# A minibinder against the strand edge and adjoining helix of a helix-turn-helix protein

A histidine stood out at this binding site, placed where a short strand of the target gave way to a helix. The target was a helix-turn-helix domain protein from Desulfocurvibacter africanus, and the binder was a 69-residue minibinder. All structures and binding effects described here were inferred by computation, not observed.

Target sequence: MSAPTTKHQVVEHEGKTLYVLVPVEEYRELERLRAGEEPTYPHEVVERLTEGKSLVRAWREYRGLTQEDMATRLGITIPAYQRMEQPGRNLRLGTLKRLAKALEVRVDHLILDDDEDEDAA

Starting binder sequence: SNKVEVLGVKIRIEKTEDGILFRFLIRKKRGKKELEQEIDLYFSKKDSKNEAKKKAFKTLAIILKIIEQ

Folding the sequences together gives this model.
Amino acid sequence: MSAPTTKHQVVEHEGKTLYVLVPVEEYRELERLRAGEEPTYPHEVVERLTEGKSLVRAWREYRGLTQEDMATRLGITIPAYQRMEQPGRNLRLGTLKRLAKALEVRVDHLILDDDEDEDAA
Amino acid sequence: SNKVEVLGVKIRIEKTEDGILFRFLIRKKRGKKELEQEIDLYFSKKDSKNEAKKKAFKTLAIILKIIEQ
Repeated sequence: MSAPTTKHQVVEHEGKTLYVLVPVEEYRELERLRAGEEPTYPHEVVERLTEGKSLVRAWREYRGLTQEDMATRLGITIPAYQRMEQPGRNLRLGTLKRLAKALEVRVDHLILDDDEDEDAA
Repeated sequence: SNKVEVLGVKIRIEKTEDGILFRFLIRKKRGKKELEQEIDLYFSKKDSKNEAKKKAFKTLAIILKIIEQ
């Protein structure tokens, strides 16, 4: 299912699309649809976040997985997994991708907006 | 049933000129009707990002309890 679909002109360089030309009315509709691309968190995950749990832990508990289950899925030790699950951990994108696969969620479900700038500390 | 059930929450955190904005888009259901409710919480720069986050989620927890009553 796709919202408005029209042919759009693109500008490419070296096989990469750099620009897409979009009529202004369609651009405004795309802006409204952007909110639908934001991650949706089940109520149970949100409750765990309100208790101070990390996103990774919240999703793990939502999935009914133990820390041992996660460690096995990731091919690491339980203590190594436990460190990844701690609140406030700055996890690299590669690690987040592995976690997302193991938790059966999208990578963006493990990111609360703009956390890449946490490396400034 | 006339009870309101929270289906999920979309969360957007935006840095603003004077602070930080938490926008929660709460998807809820009564019978077969699905509705969305937007809650915007603004925090000044006096709060650290972590402090604002704690307050925002504490506030969200209260709002979700009210919605489900």

The binder's first strand paired with the target backbone at Tyr41, beside that histidine, His43. The binder's helix lay across target Val46, Leu49, Thr50 and Leu112, near an acidic tail. Each trial mutated the parent sequence, meaning the best binder up to that point, and was compared with it.

## The binder's strand and helix faces

Trial 1 made Lys10→Phe in the first strand, where the lysine rested against target Thr40. With this mutation, the binder likely ranked below the parent sequence. No reliable bound model emerged. A flexible, positive side chain may have suited the surroundings, which included target Glu38, better than a rigid aromatic ring.

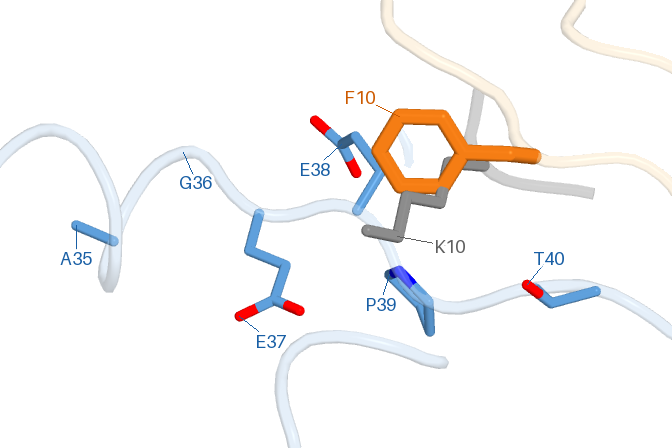
Lys10→Phe near target Glu38, Pro39 and Thr40, with the old side chain in gray, the new one in orange and target residues in blue. Each close-up shows one of several predicted models, with close polar atoms joined by dashes; the text counts only contacts that most of the models share.

Trial 2 made Phe57→Ile in the helix, replacing a ring that lay on target Leu49, Thr50 and Leu112. Predicted affinity moved downward, and the binder's placement became uncertain. Isoleucine is hydrophobic but branches at the β-carbon, next to the backbone, which may have kept it from fitting this patch.

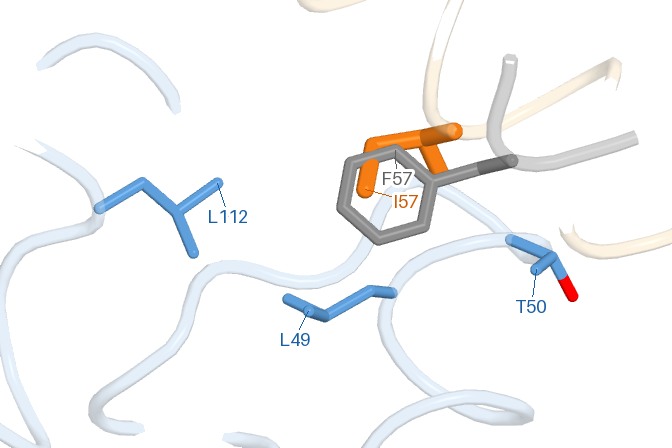
Phe57→Ile with target Leu49, Thr50 and Leu112.

Trial 3 combined Glu14→Tyr, at a strand position with no steady target contact, and Leu60→Val, at a helix position touching target Val46. The pair decreased the binder's predicted affinity and left no dependable model of the complex. Valine's shorter reach and weaker helix preference were plausible causes, but the tyrosine could not be excluded.

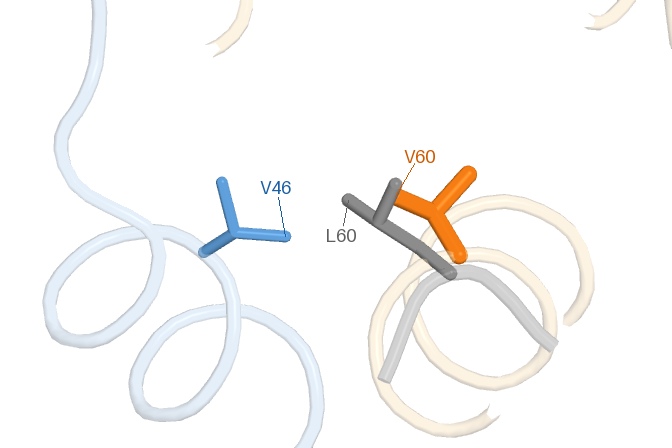
Leu60→Val beside target Val46.

Trial 4 paired Ile11→Val with Glu68→Arg. The strand isoleucine sat against target Tyr41 and Leu112, while the helix glutamate hydrogen-bonded to target His43. The variant was expected to rank below the parent sequence, and its bound position was unresolved. Either the loss of hydrophobic bulk or the loss of a hydrogen-bond acceptor could have been responsible.

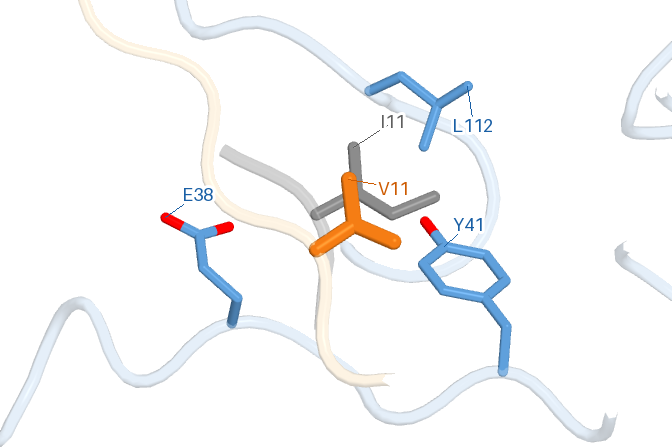
Ile11→Val with target Glu38, Tyr41 and Leu112.

## The paired strand and the neighbouring hydrophobic patch

Trial 5 made Gly8→Asp, where the strand glycine only grazed the target from Thr40 to His43. Under this mutation, modelled affinity moved upward, and the variant became the parent sequence. Asp8 settled against target Thr40 and Pro42, the binder shifted, and its Leu7 gained a backbone hydrogen bond with the backbone of target His43. The short polar side chain probably added contact while allowing the strand pairing to extend.

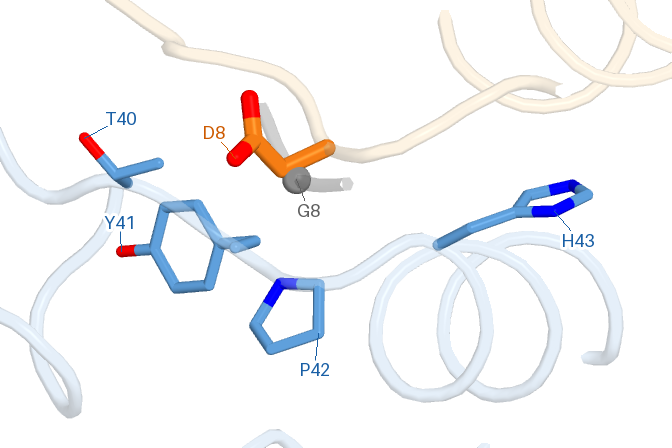
Gly8→Asp with target Thr40, Tyr41, Pro42 and His43.

Trial 6 made Val9→Ile. The valine paired through its backbone with target Tyr41 and leaned on target Val46. The change did not appreciably alter predicted affinity, so it was not kept. Ile9 preserved these interactions and reached target His43, but binder Leu60 lost contact with Val46, suggesting that the extra bulk merely redistributed the packing.

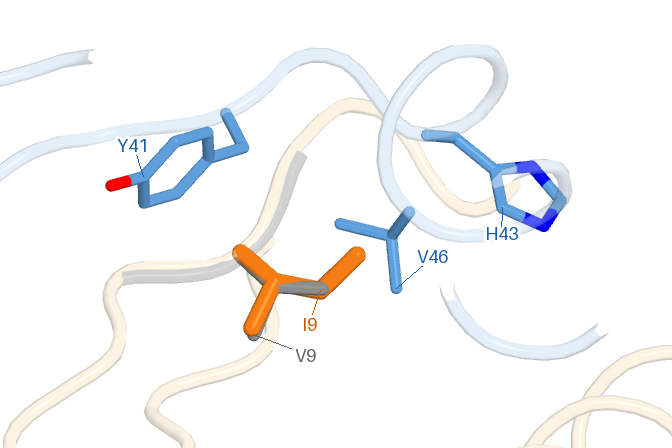
Val9→Ile with target Tyr41, His43 and Val46, the old binder superimposed on the new pose.

Trial 7 made Asp8→Ile, replacing the side chain that lay against target Thr40 and Pro42. The binder likely ranked far below the parent sequence, and no convincing complex was obtained. Since both glycine and aspartate had been accommodated, a bulky β-branched residue may have crowded the strand edge or disfavored the local backbone shape.

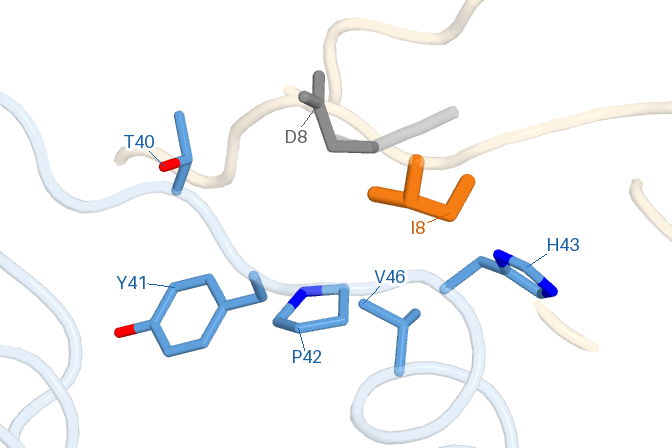
Asp8→Ile with target Thr40, Tyr41, Pro42, His43 and Val46.

Trial 8 made Phe57→Trp at the helix position covering target Leu49, Thr50 and Leu112. Computed affinity barely moved, and phenylalanine was retained. Tryptophan covered the same residues, while the binder shifted and its Leu60 gained contact with target Thr50. The patch appeared to accept a larger ring without rewarding it.

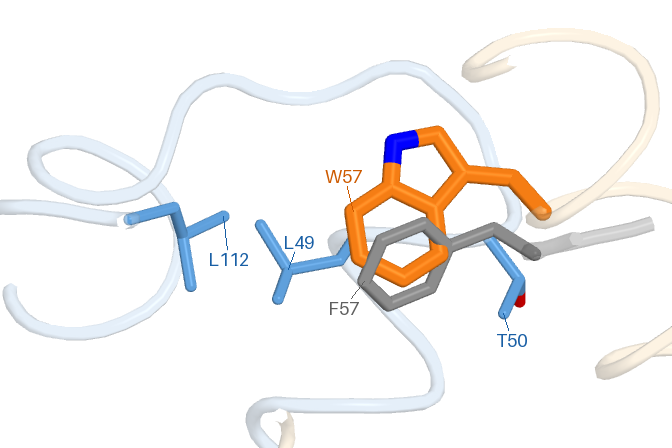
Phe57→Trp with target Leu49, Thr50 and Leu112.

Trial 9 combined Val9→His and Ile11→Ala on the strand, whose original side chains met target Val46 and target Tyr41 and Leu112, respectively. Together they sharply decreased predicted affinity, leaving the binding mode undefined. Histidine may have been too large for its position, and alanine probably left a hydrophobic gap, but their effects were not separated.

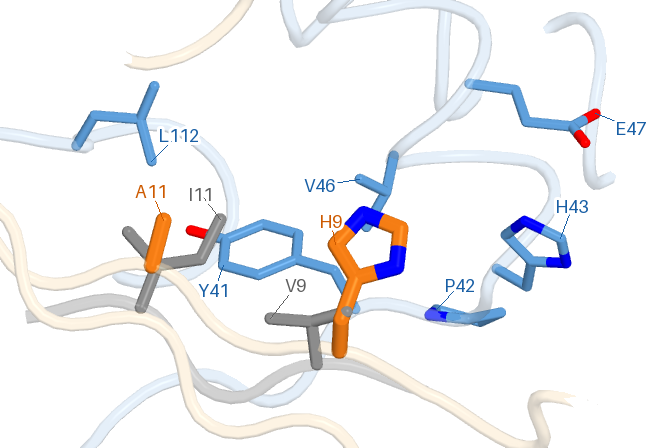
Val9→His and Ile11→Ala near target Tyr41, His43, Val46 and Leu112, the variant superimposed on the earlier design's pose.

## The target helix and the flanking strand contacts

Trial 10 made Leu64→Phe in the helix, where leucine only brushed target His43 and Val46. The binder was predicted to rank far above the parent sequence and replaced it. Phe64 packed against both residues as the binder adjusted its position. The broad ring probably filled space that leucine had left open, offering a flat face to the histidine and a nonpolar surface to the valine.

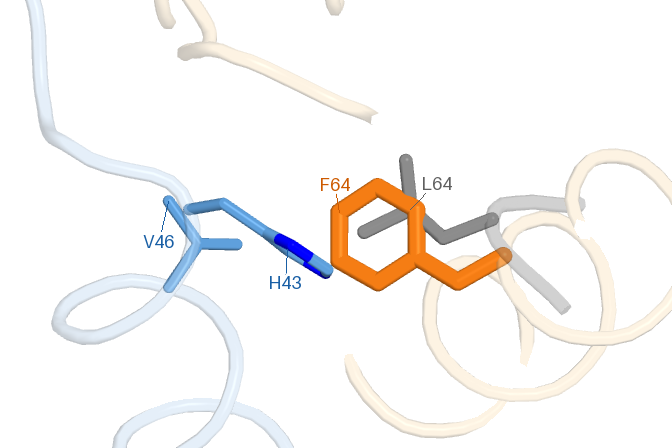
Leu64→Phe with target His43 and Val46.

Trial 11 made Phe57→Thr, again removing the ring from target Leu49, Thr50 and Leu112. Under this mutation, predicted affinity fell steeply. Threonine scarcely reached Leu49 and Thr50 and no longer met Leu112. Small, polar and β-branched, it probably left the patch poorly covered.

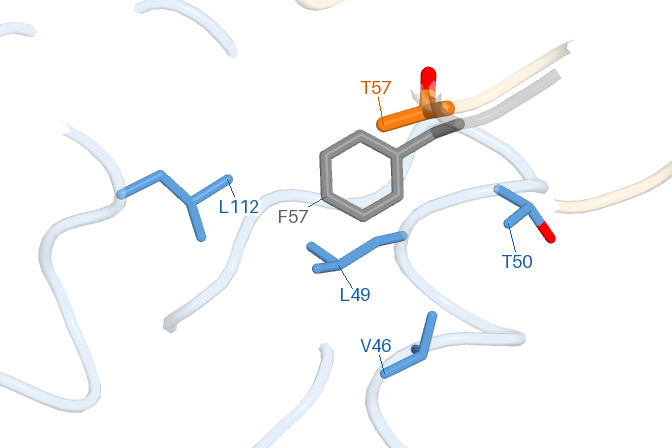
Phe57→Thr with target Val46, Leu49, Thr50 and Leu112.

Trial 12 made Ile13→Val at a strand position touching target Leu112 and Asp113. The change left modelled affinity essentially unaltered and was not adopted. Valine maintained both contacts, so the extra carbon of isoleucine apparently contributed little.

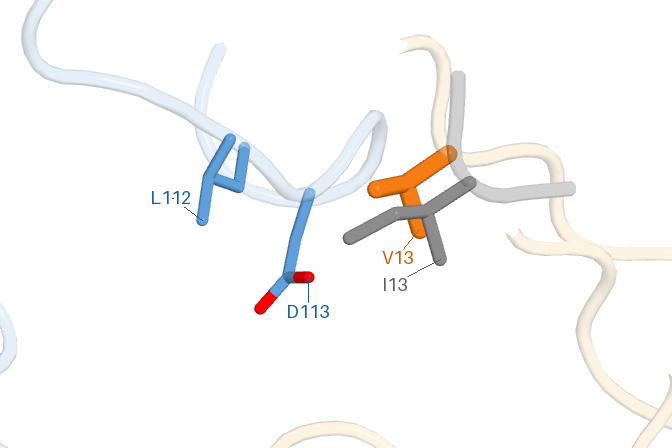
Ile13→Val with target Leu112 and Asp113.

Trial 13 combined Val6→Ile and Phe57→Leu. The valine touched target His43 and made a backbone hydrogen bond to it, while the phenylalanine spanned target Leu49, Thr50 and Leu112. The variant likely ranked alongside the parent sequence, which stayed in place. Ile6 kept the valine's interactions. Leu57 held Leu49 and Thr50 but lost Leu112, which binder Lys53 contacted in the shifted complex. In this background an aromatic ring seemed dispensable at position 57, where leucine, like phenylalanine and tryptophan, offered hydrophobic bulk without β-branching.

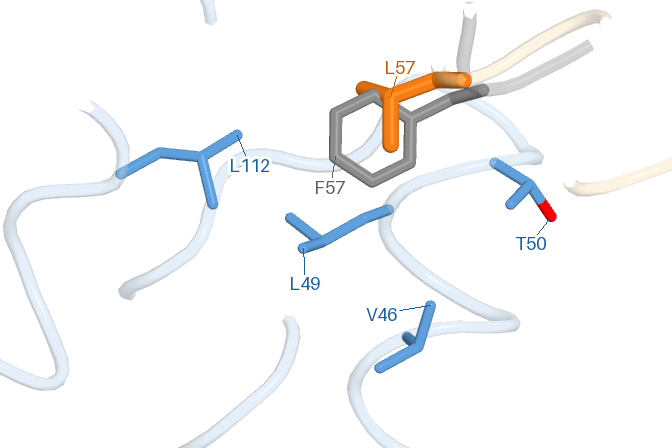
Phe57→Leu with target Val46, Leu49, Thr50 and Leu112.

Trial 14 paired Val9→Thr with Ala61→Gly. The strand valine bonded through its backbone to target Tyr41 and touched target Val46, and the helix alanine rested on target Thr50. Predicted affinity moved upward, and both mutations entered the parent sequence. Thr9 kept the backbone bond but no longer packed against Val46, Gly61 made only faint contact with Thr50, and binder Val6 lost its hydrogen bond to target His43. Binder Phe64, however, now reached Thr50. Removing the alanine methyl may have made room for that ring, although neither mutation was tested alone and the contacts did not clearly explain the gain.

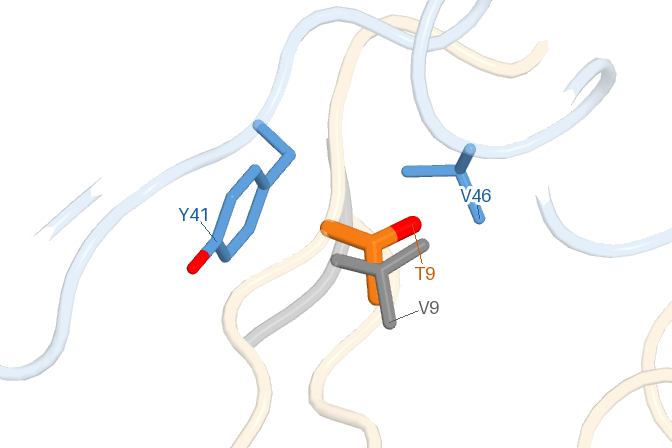
Val9→Thr with target Tyr41 and Val46.

## The acidic tail and the binder's periphery

Trial 15 made Lys49→His in the binder helix, where lysine formed a salt bridge with target Asp113 and touched target Asp115. The change had no clear effect on predicted affinity and was dropped. His49 lay against Asp113 and hydrogen-bonded to it. Binder Lys53 formed a salt bridge with Asp113, and binder Lys15 met Asp115, so other lysines appeared able to compensate.

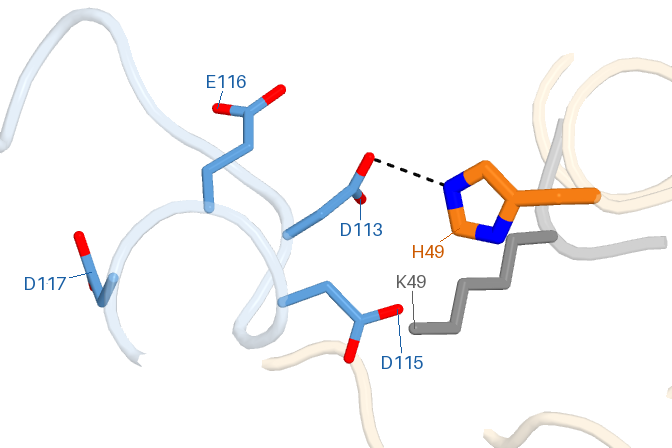
Lys49→His with target Asp113, Asp115, Glu116 and Asp117.

Trial 16 combined Arg27→His and Lys28→Met on the second strand, where neither residue had a steady target contact. The binder was expected to rank level with the parent sequence, which was retained. The replacements also stayed clear of the target, consistent with positions outside the interface.

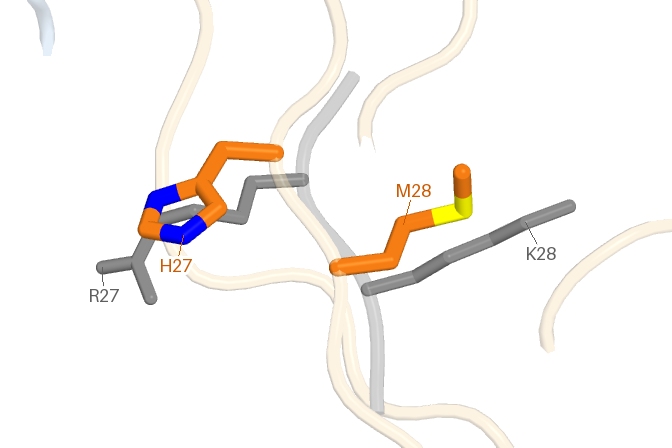
Arg27→His and Lys28→Met, with no target residue close enough to be drawn.

Trial 17 paired Val6→Ile, at the strand position touching target His43, with Glu17→Lys, in a loop that made no lasting target contact. Computed affinity held about steady, and neither mutation was carried forward. Ile6 still touched His43, and Lys17 did not engage the target. Binder Lys53 gained a salt bridge with target Asp113, to no evident benefit.

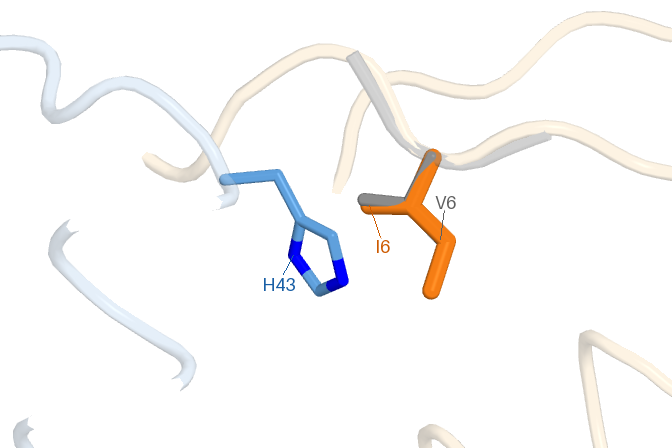
Val6→Ile beside target His43.

## The helix-to-helix contact

Trial 18 combined Leu60→Pro and Phe64→Leu in the binder helix. The leucine lay on target Thr50, and the phenylalanine covered target His43, Val46 and Thr50. The pair greatly decreased predicted affinity, and the complex could not be modelled with confidence. Proline probably disrupted the helix, while the other mutation reversed the favorable change of trial 10, so both may have contributed.

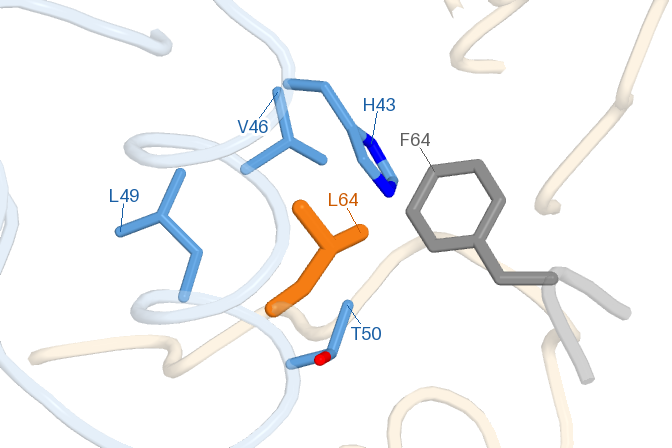
Phe64→Leu with target His43, Val46, Leu49 and Thr50, the variant superimposed on the earlier design's pose.

## Requirements of the interface

The best design overall was that of trial 14, carrying Gly8→Asp, Val9→Thr, Ala61→Gly and Leu64→Phe. It was predicted to bind far better than the starting design, and its interface was modelled with confidence.

Final binder sequence: SNKVEVLDTKIRIEKTEDGILFRFLIRKKRGKKELEQEIDLYFSKKDSKNEAKKKAFKTLGIIFKIIEQ

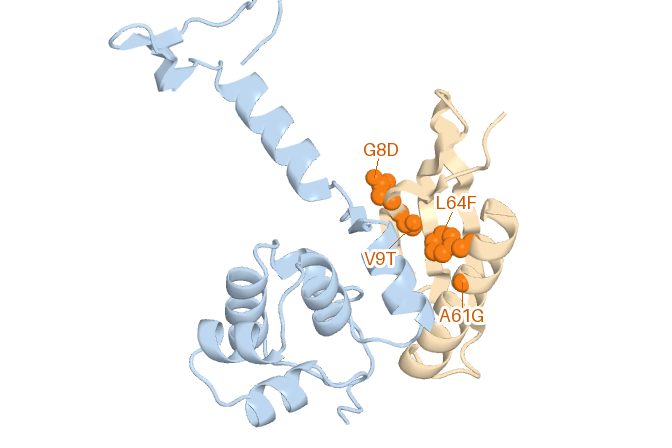
The whole final complex, with the target in pale blue, the binder in pale orange and side chains that differ from the start as orange spheres.

The predictions favored a binder strand paired with the target backbone at Tyr41 and His43, through binder positions 9 and 7. Along it, they preferred aspartate at position 8 to glycine and especially to isoleucine, and lysine at position 10 to phenylalanine. Position 9 accepted compact β-branched residues, with threonine favored in combination with Gly61. Ile11 lay on target Tyr41 and Leu112, and both variants that shortened it fared worse, though each carried another mutation.

On the binder helix, the predictions favored phenylalanine at position 64 over target His43, Val46 and Thr50, and a large hydrophobic residue without β-branching at position 57 over target Leu49 and Thr50. Leucine remained the safest choice at position 60. At the margins, binder Arg12, Lys49 and Glu68 supplied polar partners for target Glu38, Asp113 and His43, although rearranged or added contacts with the acidic tail brought no predicted gain. The models argued chiefly against isoleucine at position 8, isoleucine or threonine at position 57 and, less directly, histidine at position 9 and proline within the contacting helix.